# Mutating a nanobody against the GspG C-terminal domain-containing protein

The starting design is a 122-residue nanobody (VHH) modelled against the type II secretion system protein GspG C-terminal domain-containing protein of Pseudoalteromonas luteoviolacea.

Target sequence: MITSLFGNQTDKDVSRVLKIAEALAIYHTKPSNNLADLNALKTLTELHPELLNTVPLDKWGSPFEYRYLTHSPLTFMIYSSGSIRQNNTFTFYLFREENNRFIMAKVES

Starting design: QVQLVESGGGLVQAGGSLRLSCAASGRTSDIALMAWFRRAPGKEREFVAAIFWSSGSTYYTDSVKGRFTISRDHAKNTVSLQMNSLRPEDTAVYYCAALITLESRQEIYYSWGQGTRVTVSA

Predicted starting complex, target first:
Amino acid sequence: MITSLFGNQTDKDVSRVLKIAEALAIYHTKPSNNLADLNALKTLTELHPELLNTVPLDKWGSPFEYRYLTHSPLTFMIYSSGSIRQNNTFTFYLFREENNRFIMAKVES
Amino acid sequence: QVQLVESGGGLVQAGGSLRLSCAASGRTSDIALMAWFRRAPGKEREFVAAIFWSSGSTYYTDSVKGRFTISRDHAKNTVSLQMNSLRPEDTAVYYCAALITLESRQEIYYSWGQGTRVTVSA
Repeated sequence: MITSLFGNQTDKDVSRVLKIAEALAIYHTKPSNNLADLNALKTLTELHPELLNTVPLDKWGSPFEYRYLTHSPLTFMIYSSGSIRQNNTFTFYLFREENNRFIMAKVES
Repeated sequence: QVQLVESGGGLVQAGGSLRLSCAASGRTSDIALMAWFRRAPGKEREFVAAIFWSSGSTYYTDSVKGRFTISRDHAKNTVSLQMNSLRPEDTAVYYCAALITLESRQEIYYSWGQGTRVTVSA
């Protein structure tokens, strides 16, 4: 059982990144919504607050960012700078579309 | 995993109304949002409306705003689409979809129903 205020729980940064990816997944369903043209998560919150109300922050208070990577296969990454400032490491979350799924991989340098 | 069953389709005259329903069963705790899509004859499937399961926030394609309302019954794991002021161009097979977030497998995907046919006669 995970019942304490600070008990064992899913990585909150992963949960926040997955929430961003959910918003991108529904955004992607309309042909007029091109992931390659979406340059910032702030733009998504301004155009479609119903999909993503605010830009989530990582656990160190830095905002997550989005970068489109490739079209075929569709890939993008979500990242933030908090781990660089705190641990001198870079963490990003790579998403790839396969068979109507977005598959995420967490990458640390 | 998650099974979706649509109902409520049928034949209706232009200007009329229909209410579609979709019941989710199985591992419903992983549902992030539910949505309706439609496929008109000879066209690609297109997004119609979505509702985020936890927050209740809704999102609509432009052509249905003001006419269609998506709603949820959290206790019954059911989503509904109230379709008013129907037009012949709304004729399509309507598909229920659930966006599933499996954090343990680091995957996000749609689960789909089999569809319910809506025909709007002129």

All structures and binding outcomes here are computed, not measured in a laboratory. Numbering runs sequentially along each chain and follows no antibody scheme.

The nanobody lies against a helical face of the target running from V14 to T29. CDR3 covers the area around target L18 and E22 and forms backbone hydrogen bonds with a target strand at F102 and M104. CDR1 meets target E22 and I26, while framework residues F37 and F47 rest on target T29. CDR2 reaches the target loop holding H48, E50 and L51. Each variant is compared with the current lead, initially this design.

1. Q106G removes a CDR3 side chain that rests on target M104, a residue the glutamine also hydrogen-bonds backbone to backbone. Engineered into the starting design, the mutation is predicted to tighten binding greatly. Glycine keeps the hydrogen bond, and its small size or backbone freedom may let the loop meet the strand with less strain. Q106G is carried forward.

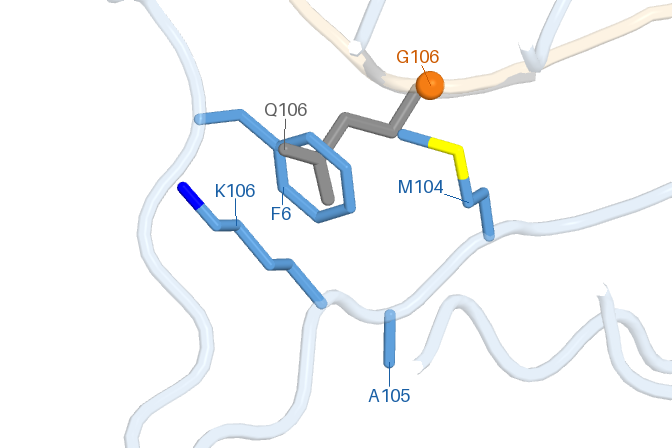
Q106G near target F6, M104, A105 and K106, with the old residue gray, the new one orange and target residues blue. Only one of the repeated predictions is pictured each time, with dashes for its possible hydrogen bonds; the text goes by what most predictions agree on, which may be fewer bonds.

2. T101Q lengthens a CDR3 residue that touches target L18 and hydrogen-bonds to target E22. The mutation likely disfavors complex formation, and strongly. The variant cannot be placed reliably on the target, but one inference is that this spot suits a short polar side chain and glutamine overshoots it.

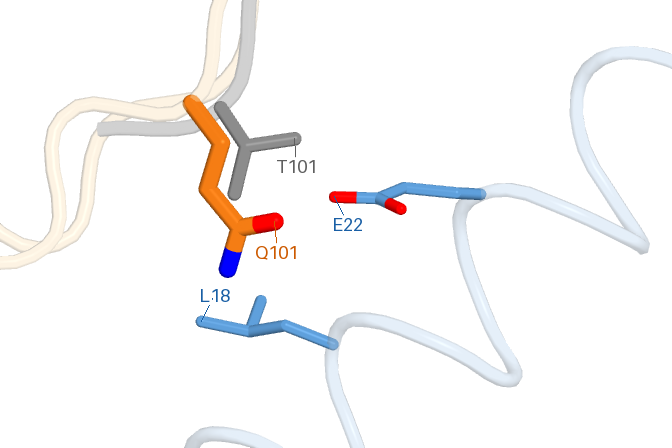
T101Q overlaid on the earlier design's pose, with target L18 and E22.

3. L99N puts a polar amide in place of a CDR3 leucine lying against target E22. Compared with the current lead, the predicted outcome is a large loss. No dependable bound structure emerges. Leucine may cover the nonpolar stem of the glutamate in a way asparagine cannot.

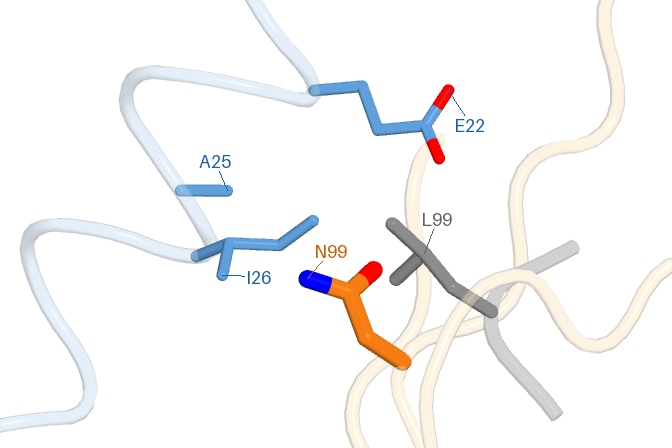
L99N with target E22, A25 and I26.

4. Y109D replaces a CDR3 ring that leans on target R101. The variant's computed binding is judged far worse than the current lead's, and its placement is uncertain. Although aspartate could pair with arginine in principle, the result suggests that a broad aromatic surface matters more here than an opposite charge.

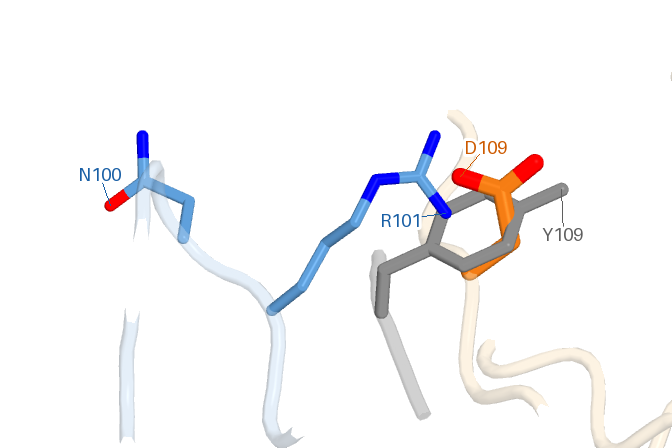
Y109D overlaid on the earlier design's pose, with target N100 and R101.

5. Y110W enlarges a CDR3 residue that only grazes target I26, T29 and N100. The predicted affinity comes out about even, and the current lead stays. Tryptophan settles on target I26 and T29, but binder L33 loses its contact with the former and binder F47 with the latter. Binder S57 trades packing on target E50 for a hydrogen bond to its backbone. Gains and losses may cancel.

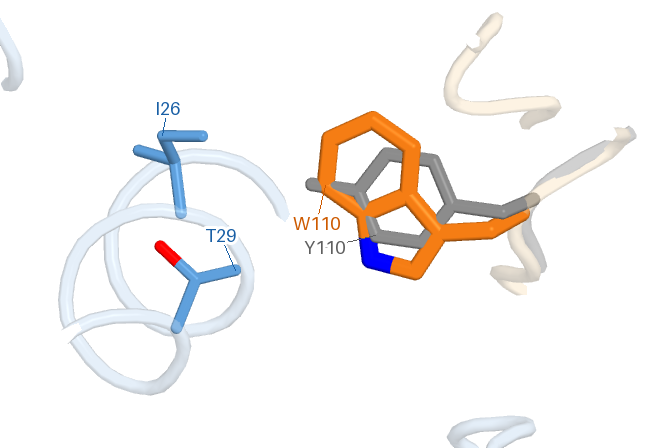
Y110W with target I26 and T29.

6. G106Y adds a large ring where glycine hydrogen-bonds to the backbone of target M104. Built into the current lead, the mutation is expected to loosen binding sharply. Modelling gives no trustworthy arrangement, though crowding beside the target strand would fit the earlier advantage of glycine over glutamine.

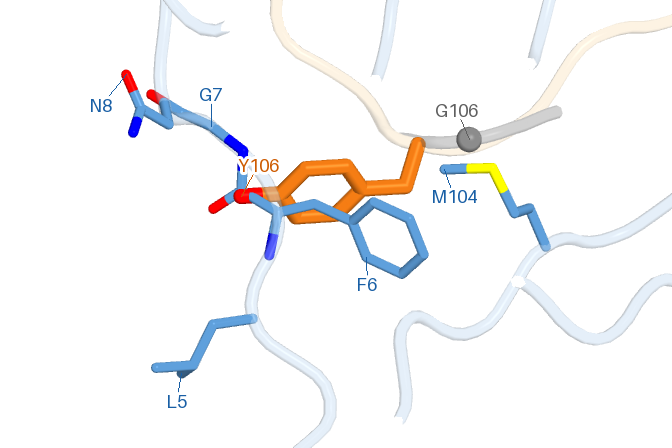
G106Y overlaid on the earlier design's pose, with target L5, F6, G7, N8 and M104.

7. E103D shortens a CDR3 glutamate that touches target S15 and L18 and hydrogen-bonds to the serine. The mutation is predicted to disfavor complex formation heavily. Its contacts cannot be assigned. Since the charge is unchanged, shorter reach or altered loop geometry is a plausible cause.

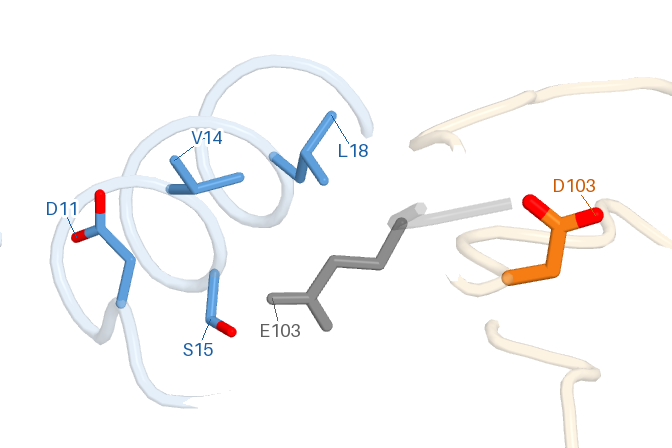
E103D overlaid on the earlier design's pose, with target D11, V14, S15 and L18.

8. L33A trims a CDR1 leucine that sits against target I26. The computed outcome is a gain over the current lead. Alanine hardly reaches that isoleucine, but binder F52 and L99 now close onto it, suggesting that the leucine was obstructing its neighbors. L33A joins Q106G in the lead.

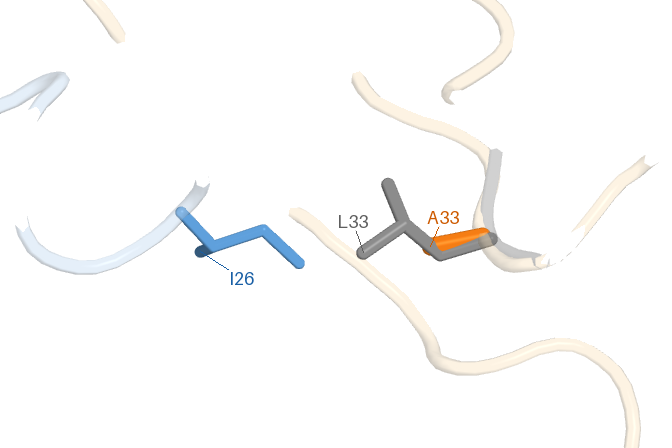
L33A with target I26.

9. S54E places a negative charge at a CDR2 position with no consistent target contact. The variant's modelled binding is judged roughly equivalent, and it is not kept. Glutamate finds no steady partner either, probably because this position faces solvent.

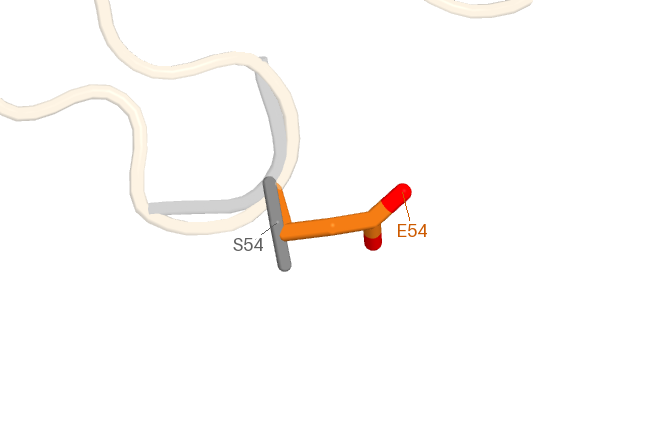
S54E, with no target residue close enough to draw.

10. I108E introduces an acid where a CDR3 isoleucine nestles among target L18, A21 and E22 and pairs its backbone with target F102. The predicted affinity comes out far behind the current lead's, with no reliable bound structure. Burying a charge on this largely nonpolar patch, beside another glutamate, is probably costly.

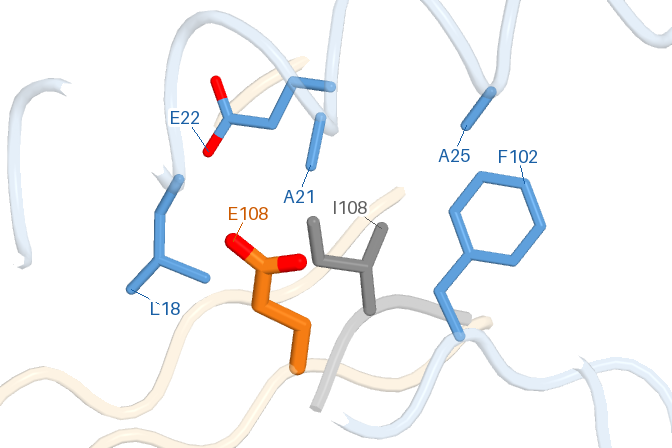
I108E overlaid on the earlier design's pose, with target L18, A21, E22, A25 and F102.

11. T58S, Y109W and Y110W come together. In the current lead, T58 in CDR2 skims target E50, Y109 leans on target R101, and Y110 rests on target T29. The combination is predicted to tighten binding. S58 remains marginal, W109 keeps the arginine contact, and W110 spans target I26 and T29, while binder F47 gains contact with target I26. Broader aromatic coverage may help, but no single mutation can be credited, and Y110W alone made little difference in an earlier lead. All three are carried forward.

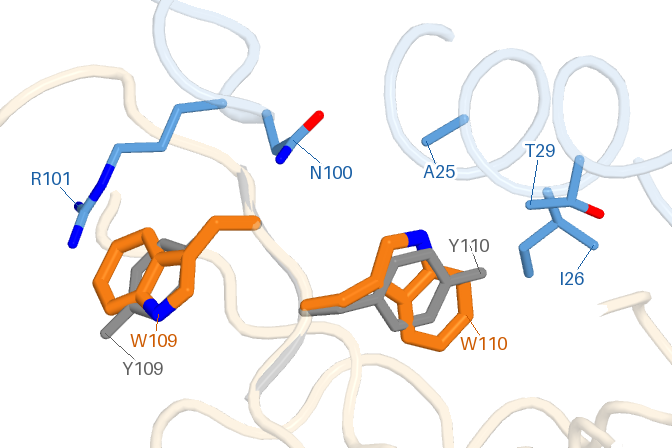
Y109W and Y110W with target A25, I26, T29, N100 and R101.

12. A33D, E103G and G106Y alter an alanine that brushes target I26, a glutamate lying on target V14, S15 and L18, and the glycine paired with target M104. Together they are predicted to disfavor complex formation strongly, and no clear binding mode results. G106Y was already damaging alone, so this variant says little about the other two mutations.

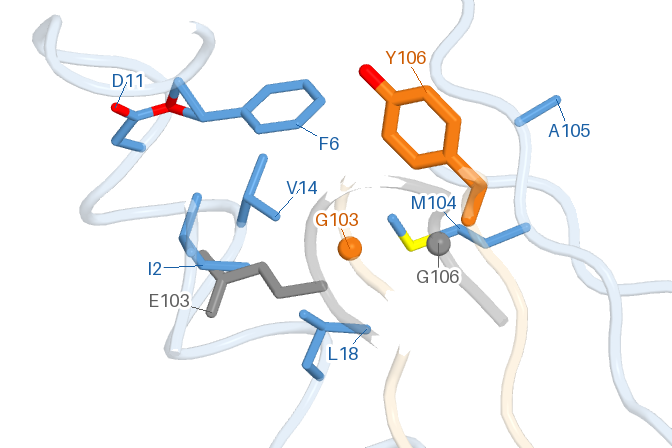
G106Y and E103G with target residues including F6, V14, L18 and M104.

13. L99N returns in the current lead, where the leucine now contacts target E22, A25 and I26. The predicted outcome is a large loss. Asparagine only skims target E22 and A25. Elsewhere, binder T101 gains packing on target E22, and binder S57 loses its hydrogen bond to target E50. A loss in both backgrounds suggests that position 99 needs a nonpolar side chain that reaches the helix.

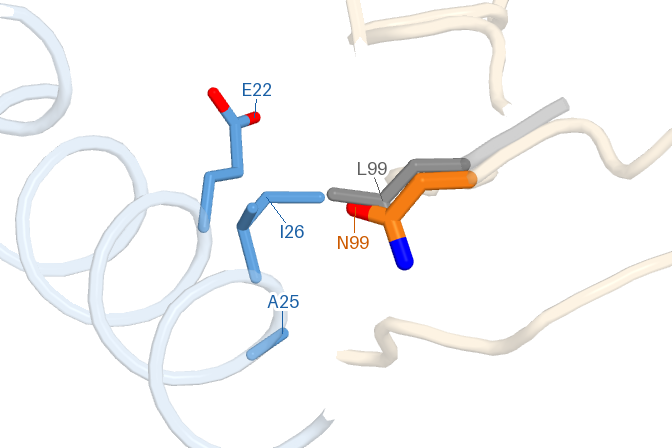
L99N beside target E22, A25 and I26.

14. E103H replaces the glutamate that touches target V14, S15 and L18 and hydrogen-bonds to the serine. Computed binding is judged about the same, so the current lead stays. Histidine keeps contact with target S15 and L18 without the hydrogen bond, implying that neither that bond nor the negative charge is essential.

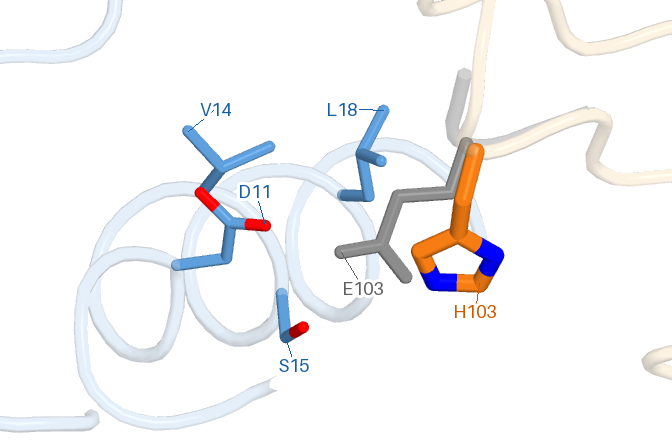
E103H with target D11, V14, S15 and L18.

15. I108R puts a long, positive side chain in place of the isoleucine on target L18, A21 and E22. The predicted affinity falls far behind the current lead's. Arginine keeps the backbone hydrogen bond and touches target A21, E22 and F102, but leaves target L18. With both charges faring poorly, a compact hydrophobic fit seems to be what counts.

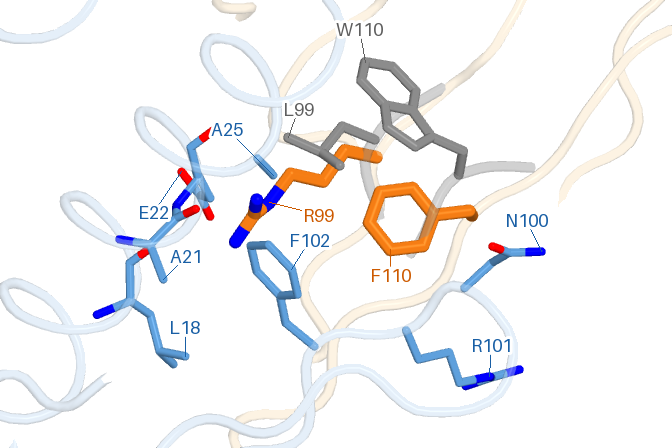
I108R with target L18, A21, E22, A25, F95 and F102.

16. L99R, E103H and W110F change the leucine on target E22, A25 and I26, the glutamate on target V14, S15 and L18, and the tryptophan on target I26 and T29. In the current lead, they are expected to loosen binding greatly, and the new contacts are undetermined. E103H alone is tolerated, so suspicion falls on the charge at 99, the smaller ring at 110, or both.

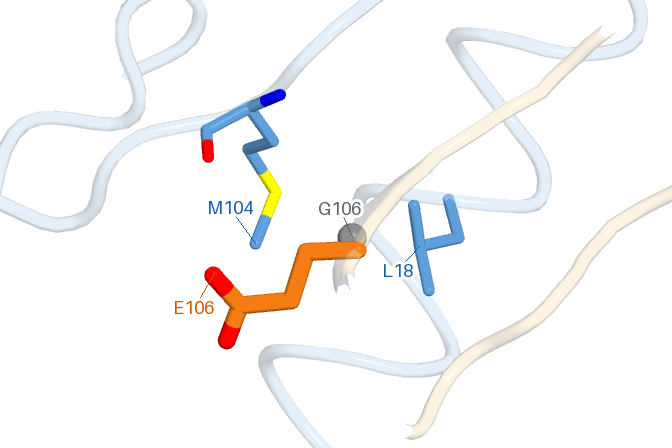
W110F and L99R overlaid on the earlier design's pose, with target residues including E22, A25 and R101.

17. G106E adds an acidic side chain to the glycine whose backbone pairs with target M104. The mutation likely disfavors complex formation, though less severely than tyrosine did. Glutamate keeps the hydrogen bond and adds packing on the methionine, much as the original glutamine did. The extra contact apparently fails to repay the loss of glycine's freedom or small size.

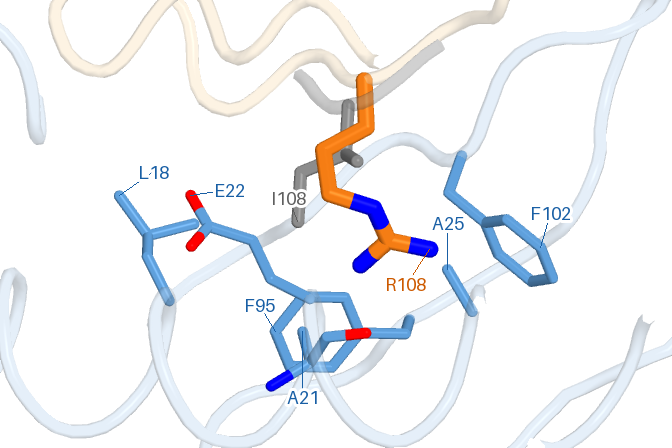
G106E with target L18 and M104.

18. E103I substitutes a branched hydrophobe for the glutamate on target V14, S15 and L18. The predicted outcome is a wash, and the current lead stays. Isoleucine retains only the contact with target L18. Glutamate, histidine and isoleucine all share that contact, which the short, charged aspartate may be unable to make well.

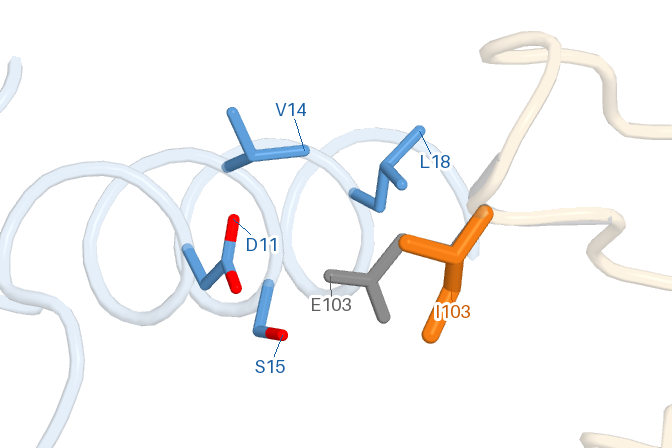
E103I with target D11, V14, S15 and L18.

19. F52R replaces a CDR2 ring lying on target I26 and L51. The variant's modelled binding is judged about equal to the current lead's, and it is not adopted. Arginine forms a salt bridge with target E22 and a hydrogen bond to the backbone of target L51, but approaches the like charge of target K19. Binder F47 and A50 lose contact with target I26, and binder S57 swaps its hydrogen bond to target E50 for packing. The polar gains plausibly offset the repulsion and lost nonpolar contact.

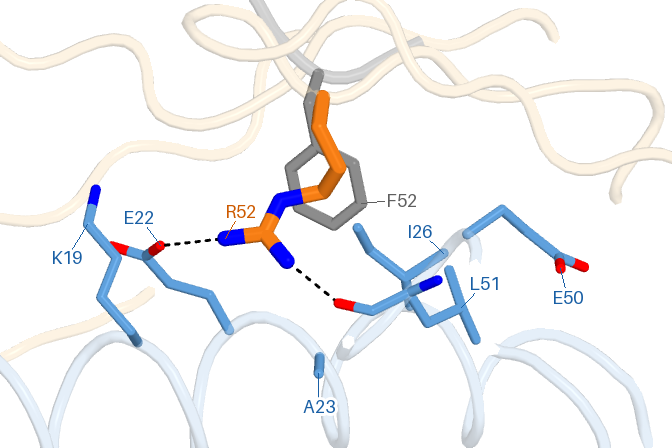
F52R with target K19, E22, A23, I26, E50 and L51.

The best design of the series is variant 11, which carries L33A, T58S, Q106G, Y109W and Y110W. Its predicted binding is far better than the starting design's, and its interface is modelled with confidence.

Final design: QVQLVESGGGLVQAGGSLRLSCAASGRTSDIAAMAWFRRAPGKEREFVAAIFWSSGSSYYTDSVKGRFTISRDHAKNTVSLQMNSLRPEDTAVYYCAALITLESRGEIWWSWGQGTRVTVSA

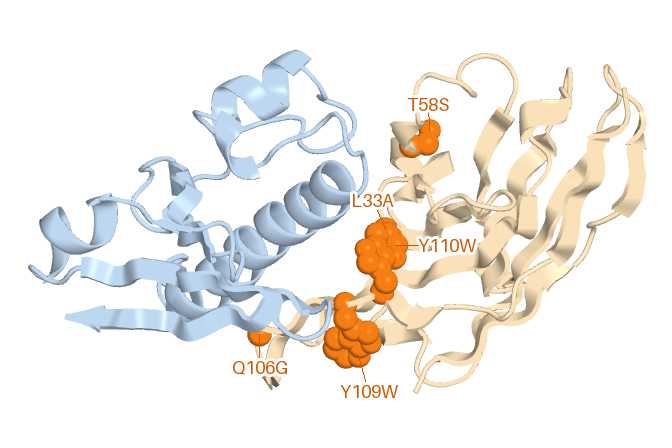
The final complex, with the target pale blue, the binder pale orange and side chains that differ from the start as orange spheres.

The predictions favor a binder that covers the target helix with fitted, uncharged side chains. Binder I108 belongs against target L18, A21 and E22, and binder L99 against target E22, A25 and I26. A short threonine at binder position 101 supplies a hydrogen bond to target E22. Along the target strand, the predictions favor backbone pairing from binder positions 106 and 108, glycine at 106, and an aromatic ring at 109 against target R101, which also forms a salt bridge with binder E107.

Around target I26 and T29, the favored arrangement is a small residue at binder position 33 among the rings of F37, F47, F52, Y59 and W110, although F37, F47 and Y59 are untested by mutation. Binder position 52 also accepts arginine, 54 accepts glutamate, and 103 accepts histidine or isoleucine. The binder changes to avoid, by these predictions, are a charge at 108, asparagine at 99, glutamine at 101, aspartate at 103 or 109, and a sizeable side chain at 106.